# A minibinder against a MerR family regulator

## The starting design and how it sits

The starting design is a 94-residue minibinder that rests two helices and the loop between them against a MerR family transcriptional regulator from Gammaproteobacteria.

Target sequence: MVKSETRIEGVVMDEGFVVTLAELTQLCGSSGRTLQLLVGEGVLRPRAGGAPGEWRFDGVAVQRARRALRLRHDLELNLSGTALALDLLDELEALRERIRALEHQLGTLGGRDRG

Starting binder: MSKAEKKIEALFEEGFIDEETKKLVIEFSKELPEEIEEFLDALFEANEDNVDPAVKAFLKLAKKLSKSNGDKPSKKERKFLKGAKDLILKVVAS

Predicted structure:
């Protein structure tokens, strides 16, 4: 059974899966320059390292990079617009999840509909 | 005062935007009048259950400014878009 479809240079860190900037470019199909600019816009936050060659990104950052690049391409946004759009969509999603959680709690208090 | 300017003034008077943001939205309403009108109309109908039209209008604004400026948006345009984003979030949260 094939464990992974994508080769990721695995440096096993104390906290699990991380990738370098070079590996992130391969996973995202993007340039190191673009990803560095996403870090500069605050879209990505490296887990460790000061200089780009020392940066490490966890799986959350990988998913965020993919989402940002997809959004940039699909909406034809510049990087600044991409950062603002992603921030808006993330905050709206978080708000909707909080509302759903509250509605579930109120439904649990007012009813016992277990199926 | 135009219909768009009346809506922008109302947002300022209700505390949703500050004076600097009000000035920017008015300035951009002259450059992108149809897009700003669509955004304001959607915003006045928005809440946590009906925010999609305002988001779509915001994204349309962002796309149009991206085409005009490429990867080097002006300080004014970045501040304007941030203000519009924050305005959507304030309206939904209120």
């Amino acid at each position: 059974m094939v464990k992974s479809e994508t080769r990721i240079e695995g440096v096993v860190m104390d906290e699990g899966f991380v990738v370098t900037l070079a590996e992130l470019t391969q996973l995202c199909g993007s340039s190191g320059r673009t990803l560095q600019l996403l870090v500069g816009e605050g879209v990505l936050r490296p887990r460790a390292g000061g200089a780009p060659g020392e940066w490490r990104f966890d799986g959350v950052a990988v998913q965020r990079a993919r989402r940002a690049l997809r959004l940039r391409h699909d909406l034809e946004l510049n990087l600044s617009g991409t950062a603002l759009a992603l921030d808006l969509l993330d905050e709206l999603e978080a708000l909707r999840e909080r509302i759903r959680a509250l509605e579930h709690q109120l439904g649990t208090l007012g009813g016992r509909d277990r199926g | 005062m135009s219909k768009a300017e009346k809506k922008i003034e109302a947002l300022f008077e209700e505390g949703f935007i500050d004076e600097e943001t009000k000035k920017l939205v008015i300035e951009f309403s002259k450059e992108l009048p149809e897009e700003i009108e669509e955004f304001l109309d959607a915003l006045f109908e928005a809440n946590e259950d009906n925010v999609d039209p305002a988001v779509k209008a915001f994204l349309k604004l962002a796309k149009k400014l991206s085409k005009s400026n490429g990867d080097k948006p002006s300080k004014k345009e970045r501040k304007f878009l941030k203000g519009a984003k924050d305005l959507i979030l304030k309206v939904v949260a209120s």

Binder helices 4 and 5 cover a hydrophobic stripe that includes target Leu84, Leu88 and Leu92. The end of helix 4 and the connecting loop meet a more polar target loop, Glu76 to Asn78.

All structures and binding effects here are computed, and none is measured. Each mutant is made from, and compared with, the parent sequence, meaning the best design up to that point.

## Helix 4 and the connecting loop

Val51→Thr replaces a helix 4 residue that only grazes target Leu92 and Arg96. The swap is predicted to boost binding and enters the parent sequence. Threonine is about the size of valine but carries a hydroxyl, and its new hydrogen bond to target Arg96 probably explains the gain. Binder Phe58 also picks up a contact with target Leu84.

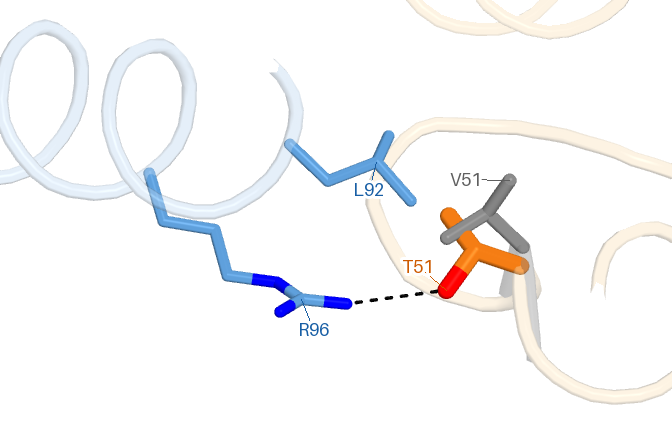
Val51→Thr beside target Leu92 and Arg96, with the old side chain gray, the new one orange and target residues blue. Throughout, dashed lines are the polar contacts of just the one model drawn; a bond that most other predictions lack is treated as absent in the text.

In Ala62→Leu/Lys72→Arg/Leu81→Val, the old alanine brushes target Leu77, the loop lysine has no lasting target contact, and the helix 5 leucine rests on target Leu84. This mutant is predicted to diminish binding greatly and is dropped. Binder Leu62 reaches target Gly81 and Ala85, and Val81 stays on Leu84, but Phe58 leaves target Leu84 and Ala85, and binder Arg78 loses its salt bridge to target Glu41. Crowding at position 62 is plausible, although the three swaps cannot be separated.

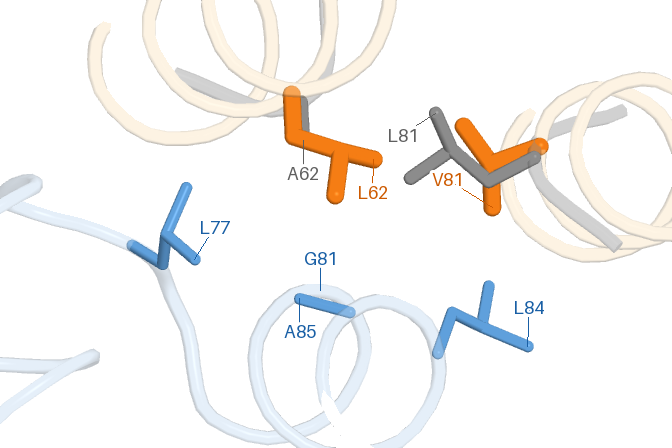
Ala62→Leu/Leu81→Val with target Leu77, Gly81, Leu84 and Ala85.

Leu59→Val shortens a helix 4 side chain that lies against target Leu75. It is predicted to diminish binding sharply, so leucine stays. No reliable bound arrangement emerges. Valine may be too short to fill this hydrophobic space, and it is also less suited to helices.

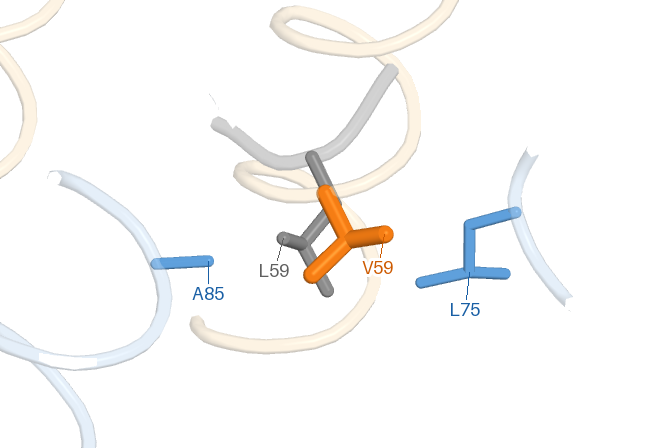
Leu59→Val near target Leu75 and Ala85.

Asp71→Lys reverses the charge of a loop residue that forms a salt bridge with target Arg72 and touches target Leu79. The reversal is predicted to diminish binding severely and is discarded. The binder can no longer be placed with confidence, perhaps because lysine and the target arginine repel each other.

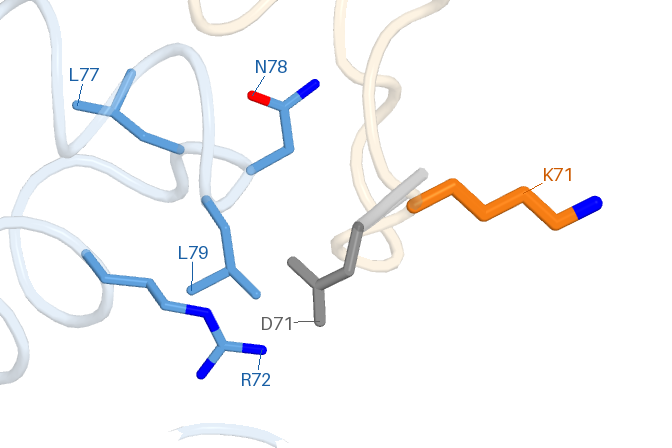
Asp71→Lys overlaid on the parent's pose, with target Arg72, Leu77, Asn78 and Leu79.

Phe58→Leu removes a helix 4 ring that covers target Leu84, Ala85 and Leu88. Binding is predicted to diminish greatly, and the parent sequence stands. The modelled complex is too uncertain to show contacts, but leucine probably cannot span as much of the stripe as the broad ring does.

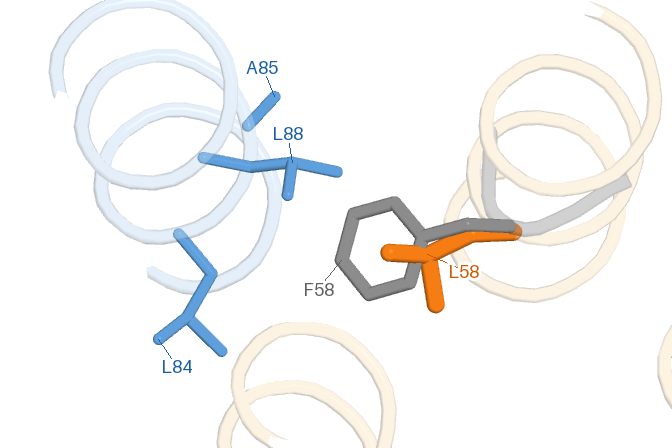
Phe58→Leu overlaid on the parent's pose, with target Leu84, Ala85 and Leu88.

Ala62→Thr changes only the alanine that lightly touches target Leu77. The swap is predicted to diminish binding steeply and is not kept. It yields no dependable pose. Together with the earlier mutant containing leucine here, this suggests that there is little room for a larger side chain.

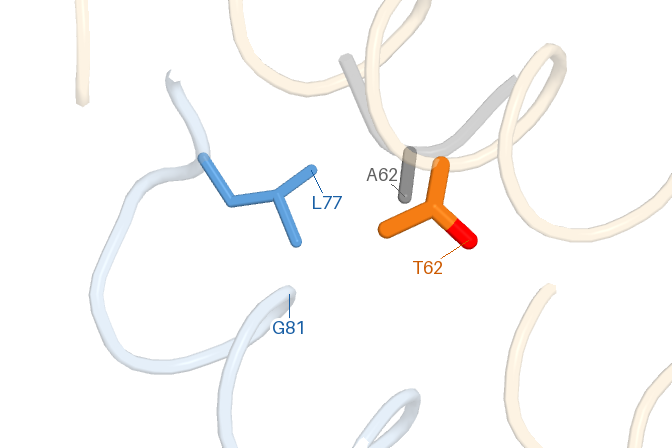
Ala62→Thr beside target Leu77 and Gly81.

Phe58→Val/Lys72→Ile/Arg78→Glu alters the ring on target Leu84, Ala85 and Leu88, the lysine with no steady partner, and a helix 5 arginine that pairs with target Glu41 and hydrogen-bonds to target Ser80. Together the swaps are predicted to diminish binding greatly, and none is retained. The binder's placement becomes uncertain. Lost ring packing and repulsion from target Glu41 could both contribute, but no single swap can be blamed.

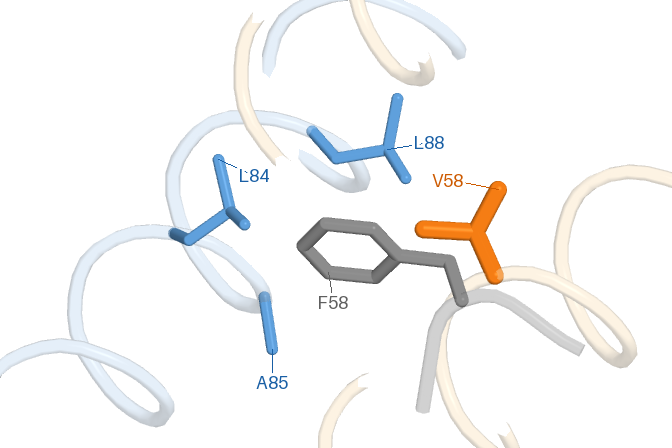
Phe58→Val with target Leu84, Ala85 and Leu88.

Lys72→Gly strips the side chain from that loop lysine, which holds no stable contact with the target. It is predicted to diminish binding heavily, so lysine remains. No trustworthy pose results, and the contacts do not explain why. Glycine may make the loop too flexible to position its neighbors.

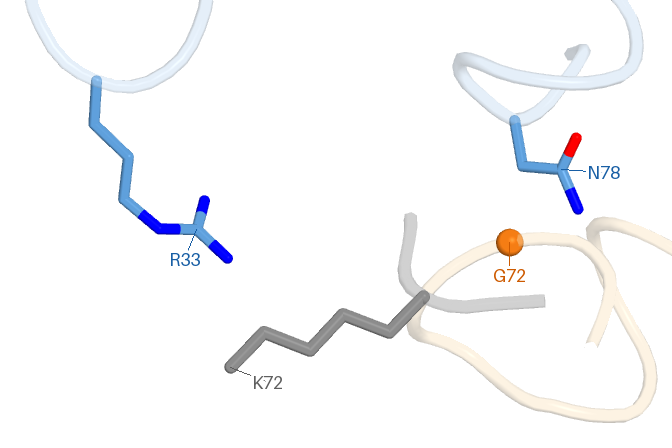
Lys72→Gly overlaid on the parent's pose, with target Arg33 and Asn78.

Asp71→Glu lengthens the acid that pairs with target Arg72 and touches target Leu79. Predicted binding is about unchanged, and aspartate stays. Glutamate preserves the salt bridge, leans on target Asn78 and hydrogen-bonds to the backbone of target Leu79, apparently an even trade.

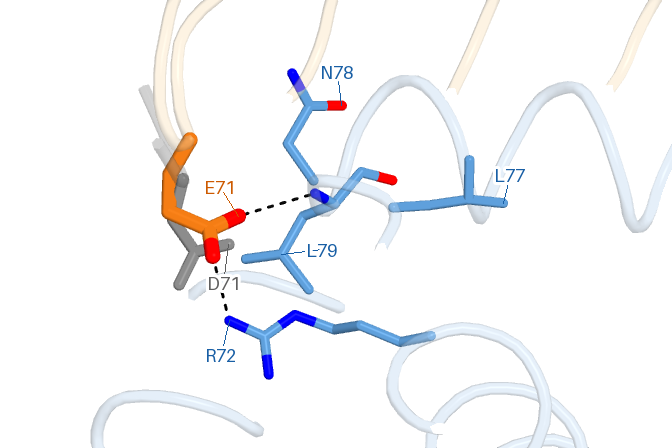
Asp71→Glu among target Arg72, Leu77, Asn78 and Leu79.

## The connecting loop and its flanking helices

Pro73→Phe replaces a loop proline resting on target Ser80. This swap is predicted to boost binding and is carried forward. The ring spreads over target Asn78, Ser80, Gly81 and Leu84, and the residue's backbone hydrogen-bonds to Ser80. Binder Asp71 also gains backbone-to-backbone hydrogen bonds with target Leu79 and Ser80. Phenylalanine offers more surface and the backbone NH that proline lacks. These gains seem to outweigh the contacts lost by binder Phe58 (target Leu84 and Ala85) and Lys82 (target Leu84).

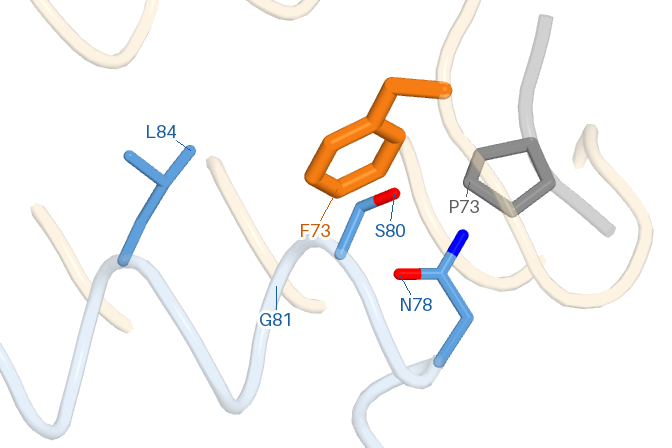
Pro73→Phe with target Asn78, Ser80, Gly81 and Leu84.

Lys82→Leu changes a helix 5 residue that now only skims target Leu84. The mutant is predicted to bind about as well as the parent sequence and is not adopted. Leucine does settle against Leu84, but that contact may be too peripheral to matter.

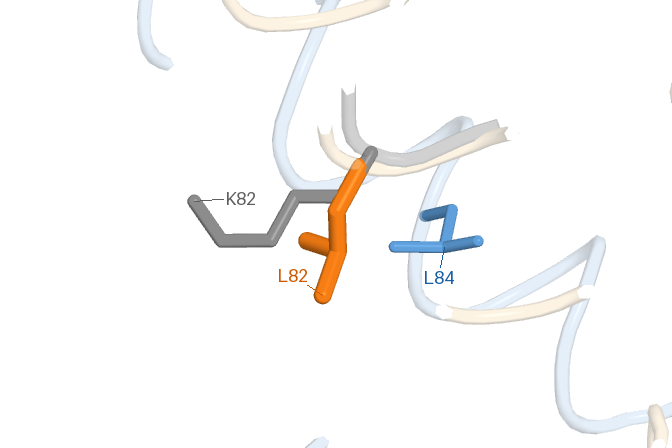
Lys82→Leu next to target Leu84.

Asp71→Val removes the charge from a residue that now lies against target Leu79 and bonds to the backbones of Leu79 and Ser80. Predicted binding holds roughly level, and the parent sequence is unchanged. Valine keeps both the packing and the backbone bond with target Leu79. With binder Phe73 present, this position appears to work largely through its main chain.

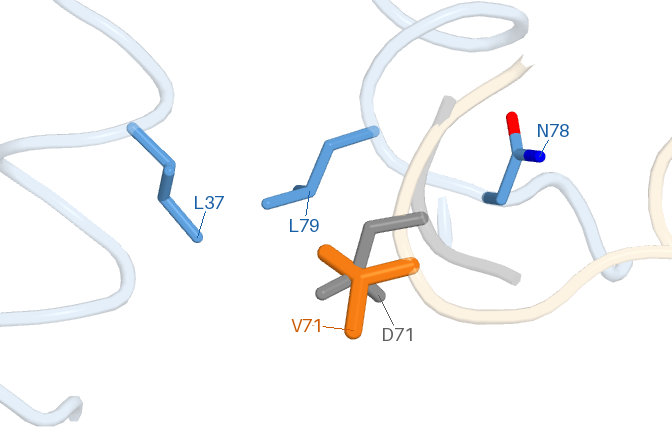
Asp71→Val with target Leu37, Asn78 and Leu79.

Lys63→Leu replaces a helix 4 lysine that lies along target Glu76 and forms a salt bridge with it. The swap is predicted to diminish binding greatly and is set aside. Leucine touches target Leu77 instead, binder Asp71 stops packing against target Leu79, and binder Phe73 and Arg78 lose their hydrogen bonds to target Ser80. The charge pair probably helps align this whole region.

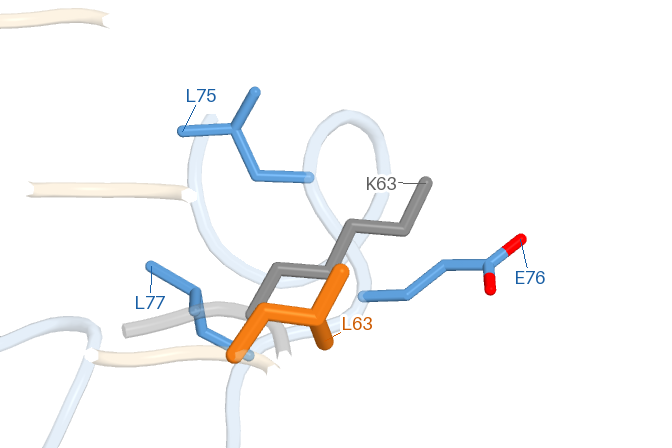
Lys63→Leu beside target Leu75, Glu76 and Leu77.

## The hydrophobic stripe and its borders

Glu48→Ile changes a binder loop residue that, in the current parent sequence, sits near the similarly charged target Glu103. It is predicted to boost binding and is kept. Isoleucine nestles against target Leu95, Arg96 and Ile99, although binder Val92 loses touch with Leu95. Relief of repulsion and added hydrophobic packing are both likely contributors.

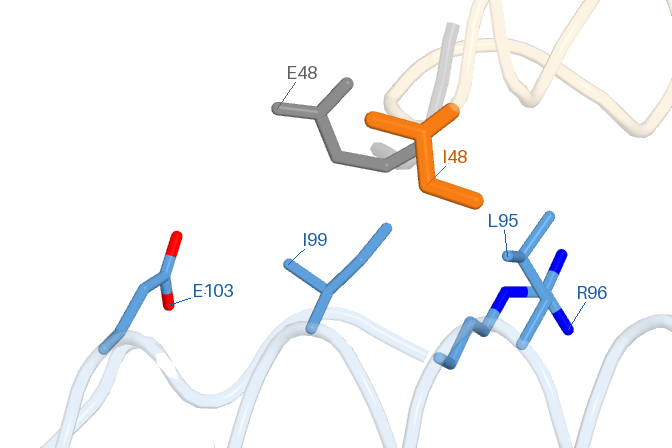
Glu48→Ile with target Leu95, Arg96, Ile99 and Glu103.

In Ile36→Val/Leu59→Phe/Ser68→Lys, the leucine touches target Leu75, while the helix 3 isoleucine and helix 4 serine have no persistent target contact. The combination is predicted to boost binding, and all three swaps join the parent sequence. Phe59 keeps target Leu75 and adds Ala85 and Leu89, whereas Val36 and Lys68 find no steady partner. Better filling by the ring would fit the earlier loss with valine at 59, but no mutant isolates its contribution.

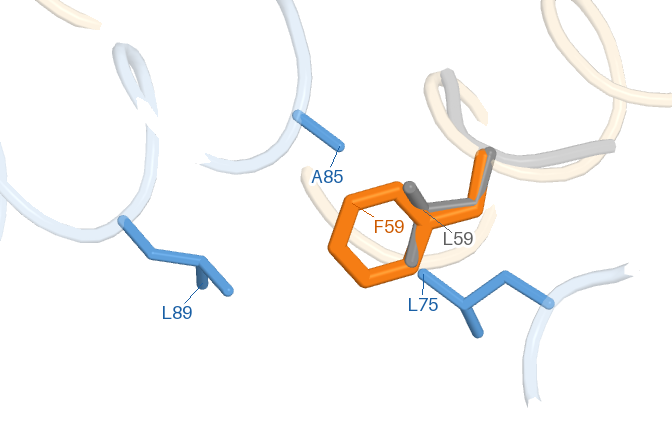
Leu59→Phe among target Leu75, Ala85 and Leu89.

Ala93→Ile enlarges a residue at the end of helix 5 that contacts target Leu95. The predicted effect on binding is roughly neutral, so alanine stays. Isoleucine touches the same leucine while binder Ile48 loses it, suggesting that one contact simply replaces another.

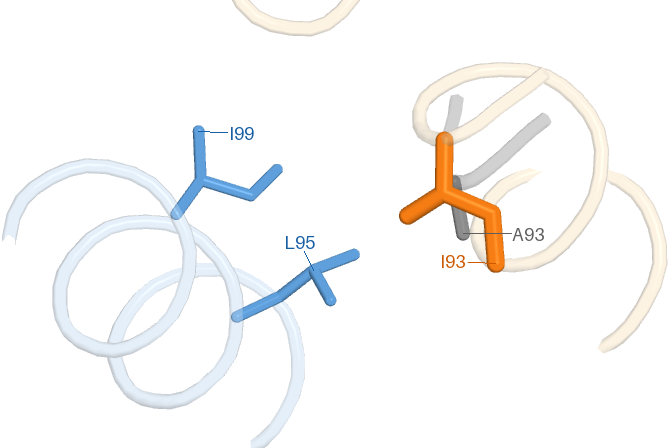
Ala93→Ile near target Leu95 and Ile99.

Ser66→His replaces a helix 4 serine that fits against target Leu77 and Asn78 and hydrogen-bonds to both the backbone and side chain of Asn78. The swap is predicted to diminish binding sharply and is dropped. The binder shifts, histidine finds no stable contact, binder Gly70 loses its hydrogen bond to target Asn78, and binder Asp71 parts from target Leu79. The ring is probably too bulky for a site that suits a small hydroxyl.

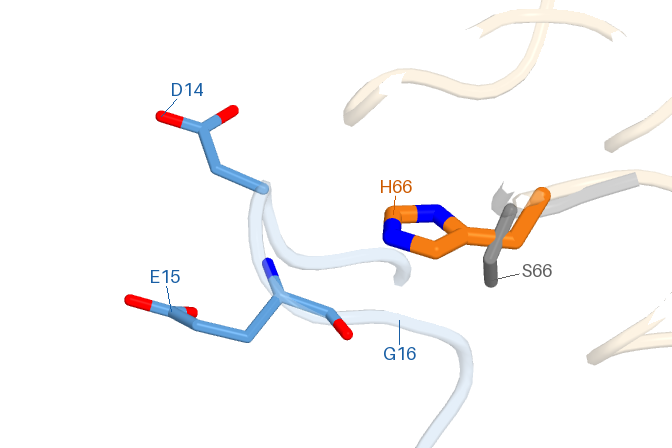
Ser66→His with the parent binder overlaid on the mutant's pose, showing target Asp14, Glu15 and Gly16.

## The whole interface

The best design overall carries Ile36→Val/Glu48→Ile/Val51→Thr/Leu59→Phe/Ser68→Lys/Pro73→Phe. Together these swaps are predicted to boost binding greatly over the start, and the interface is modelled with confidence.

Final binder: MSKAEKKIEALFEEGFIDEETKKLVIEFSKELPEEVEEFLDALFEANIDNTDPAVKAFFKLAKKLSKKNGDKFSKKERKFLKGAKDLILKVVAS

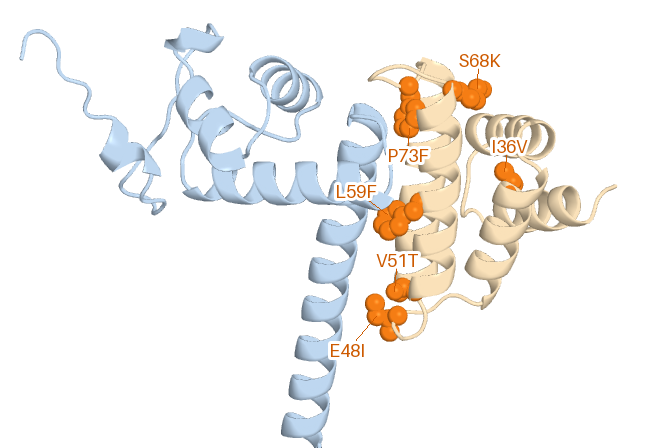
The final complex, with the target pale blue, the binder pale orange and side chains that differ from the start as orange spheres.

The predictions favor broad hydrophobic cover of the target's stripe and its edges: phenylalanine at binder positions 58, 73 and probably 59, and isoleucine at 48, supported by binder Val55, Leu81, Ile88 and Leu89. Around that core they favor matched polar groups, with binder Thr51 on target Arg96, Lys63 on target Glu76 and a small Ser66 on target Asn78. Binder Arg78 pairs with target Glu41, though it is never tested alone. Position 71 accepts either acid, or valine when Phe73 is present.

The predictions argue against smaller side chains at binder positions 58 and 59, larger ones at 62 and 66, loss of the charge at 63, a positive charge at 71 and glycine at 72. Extra hydrophobic surface at 82 or 93 brings no clear computed gain.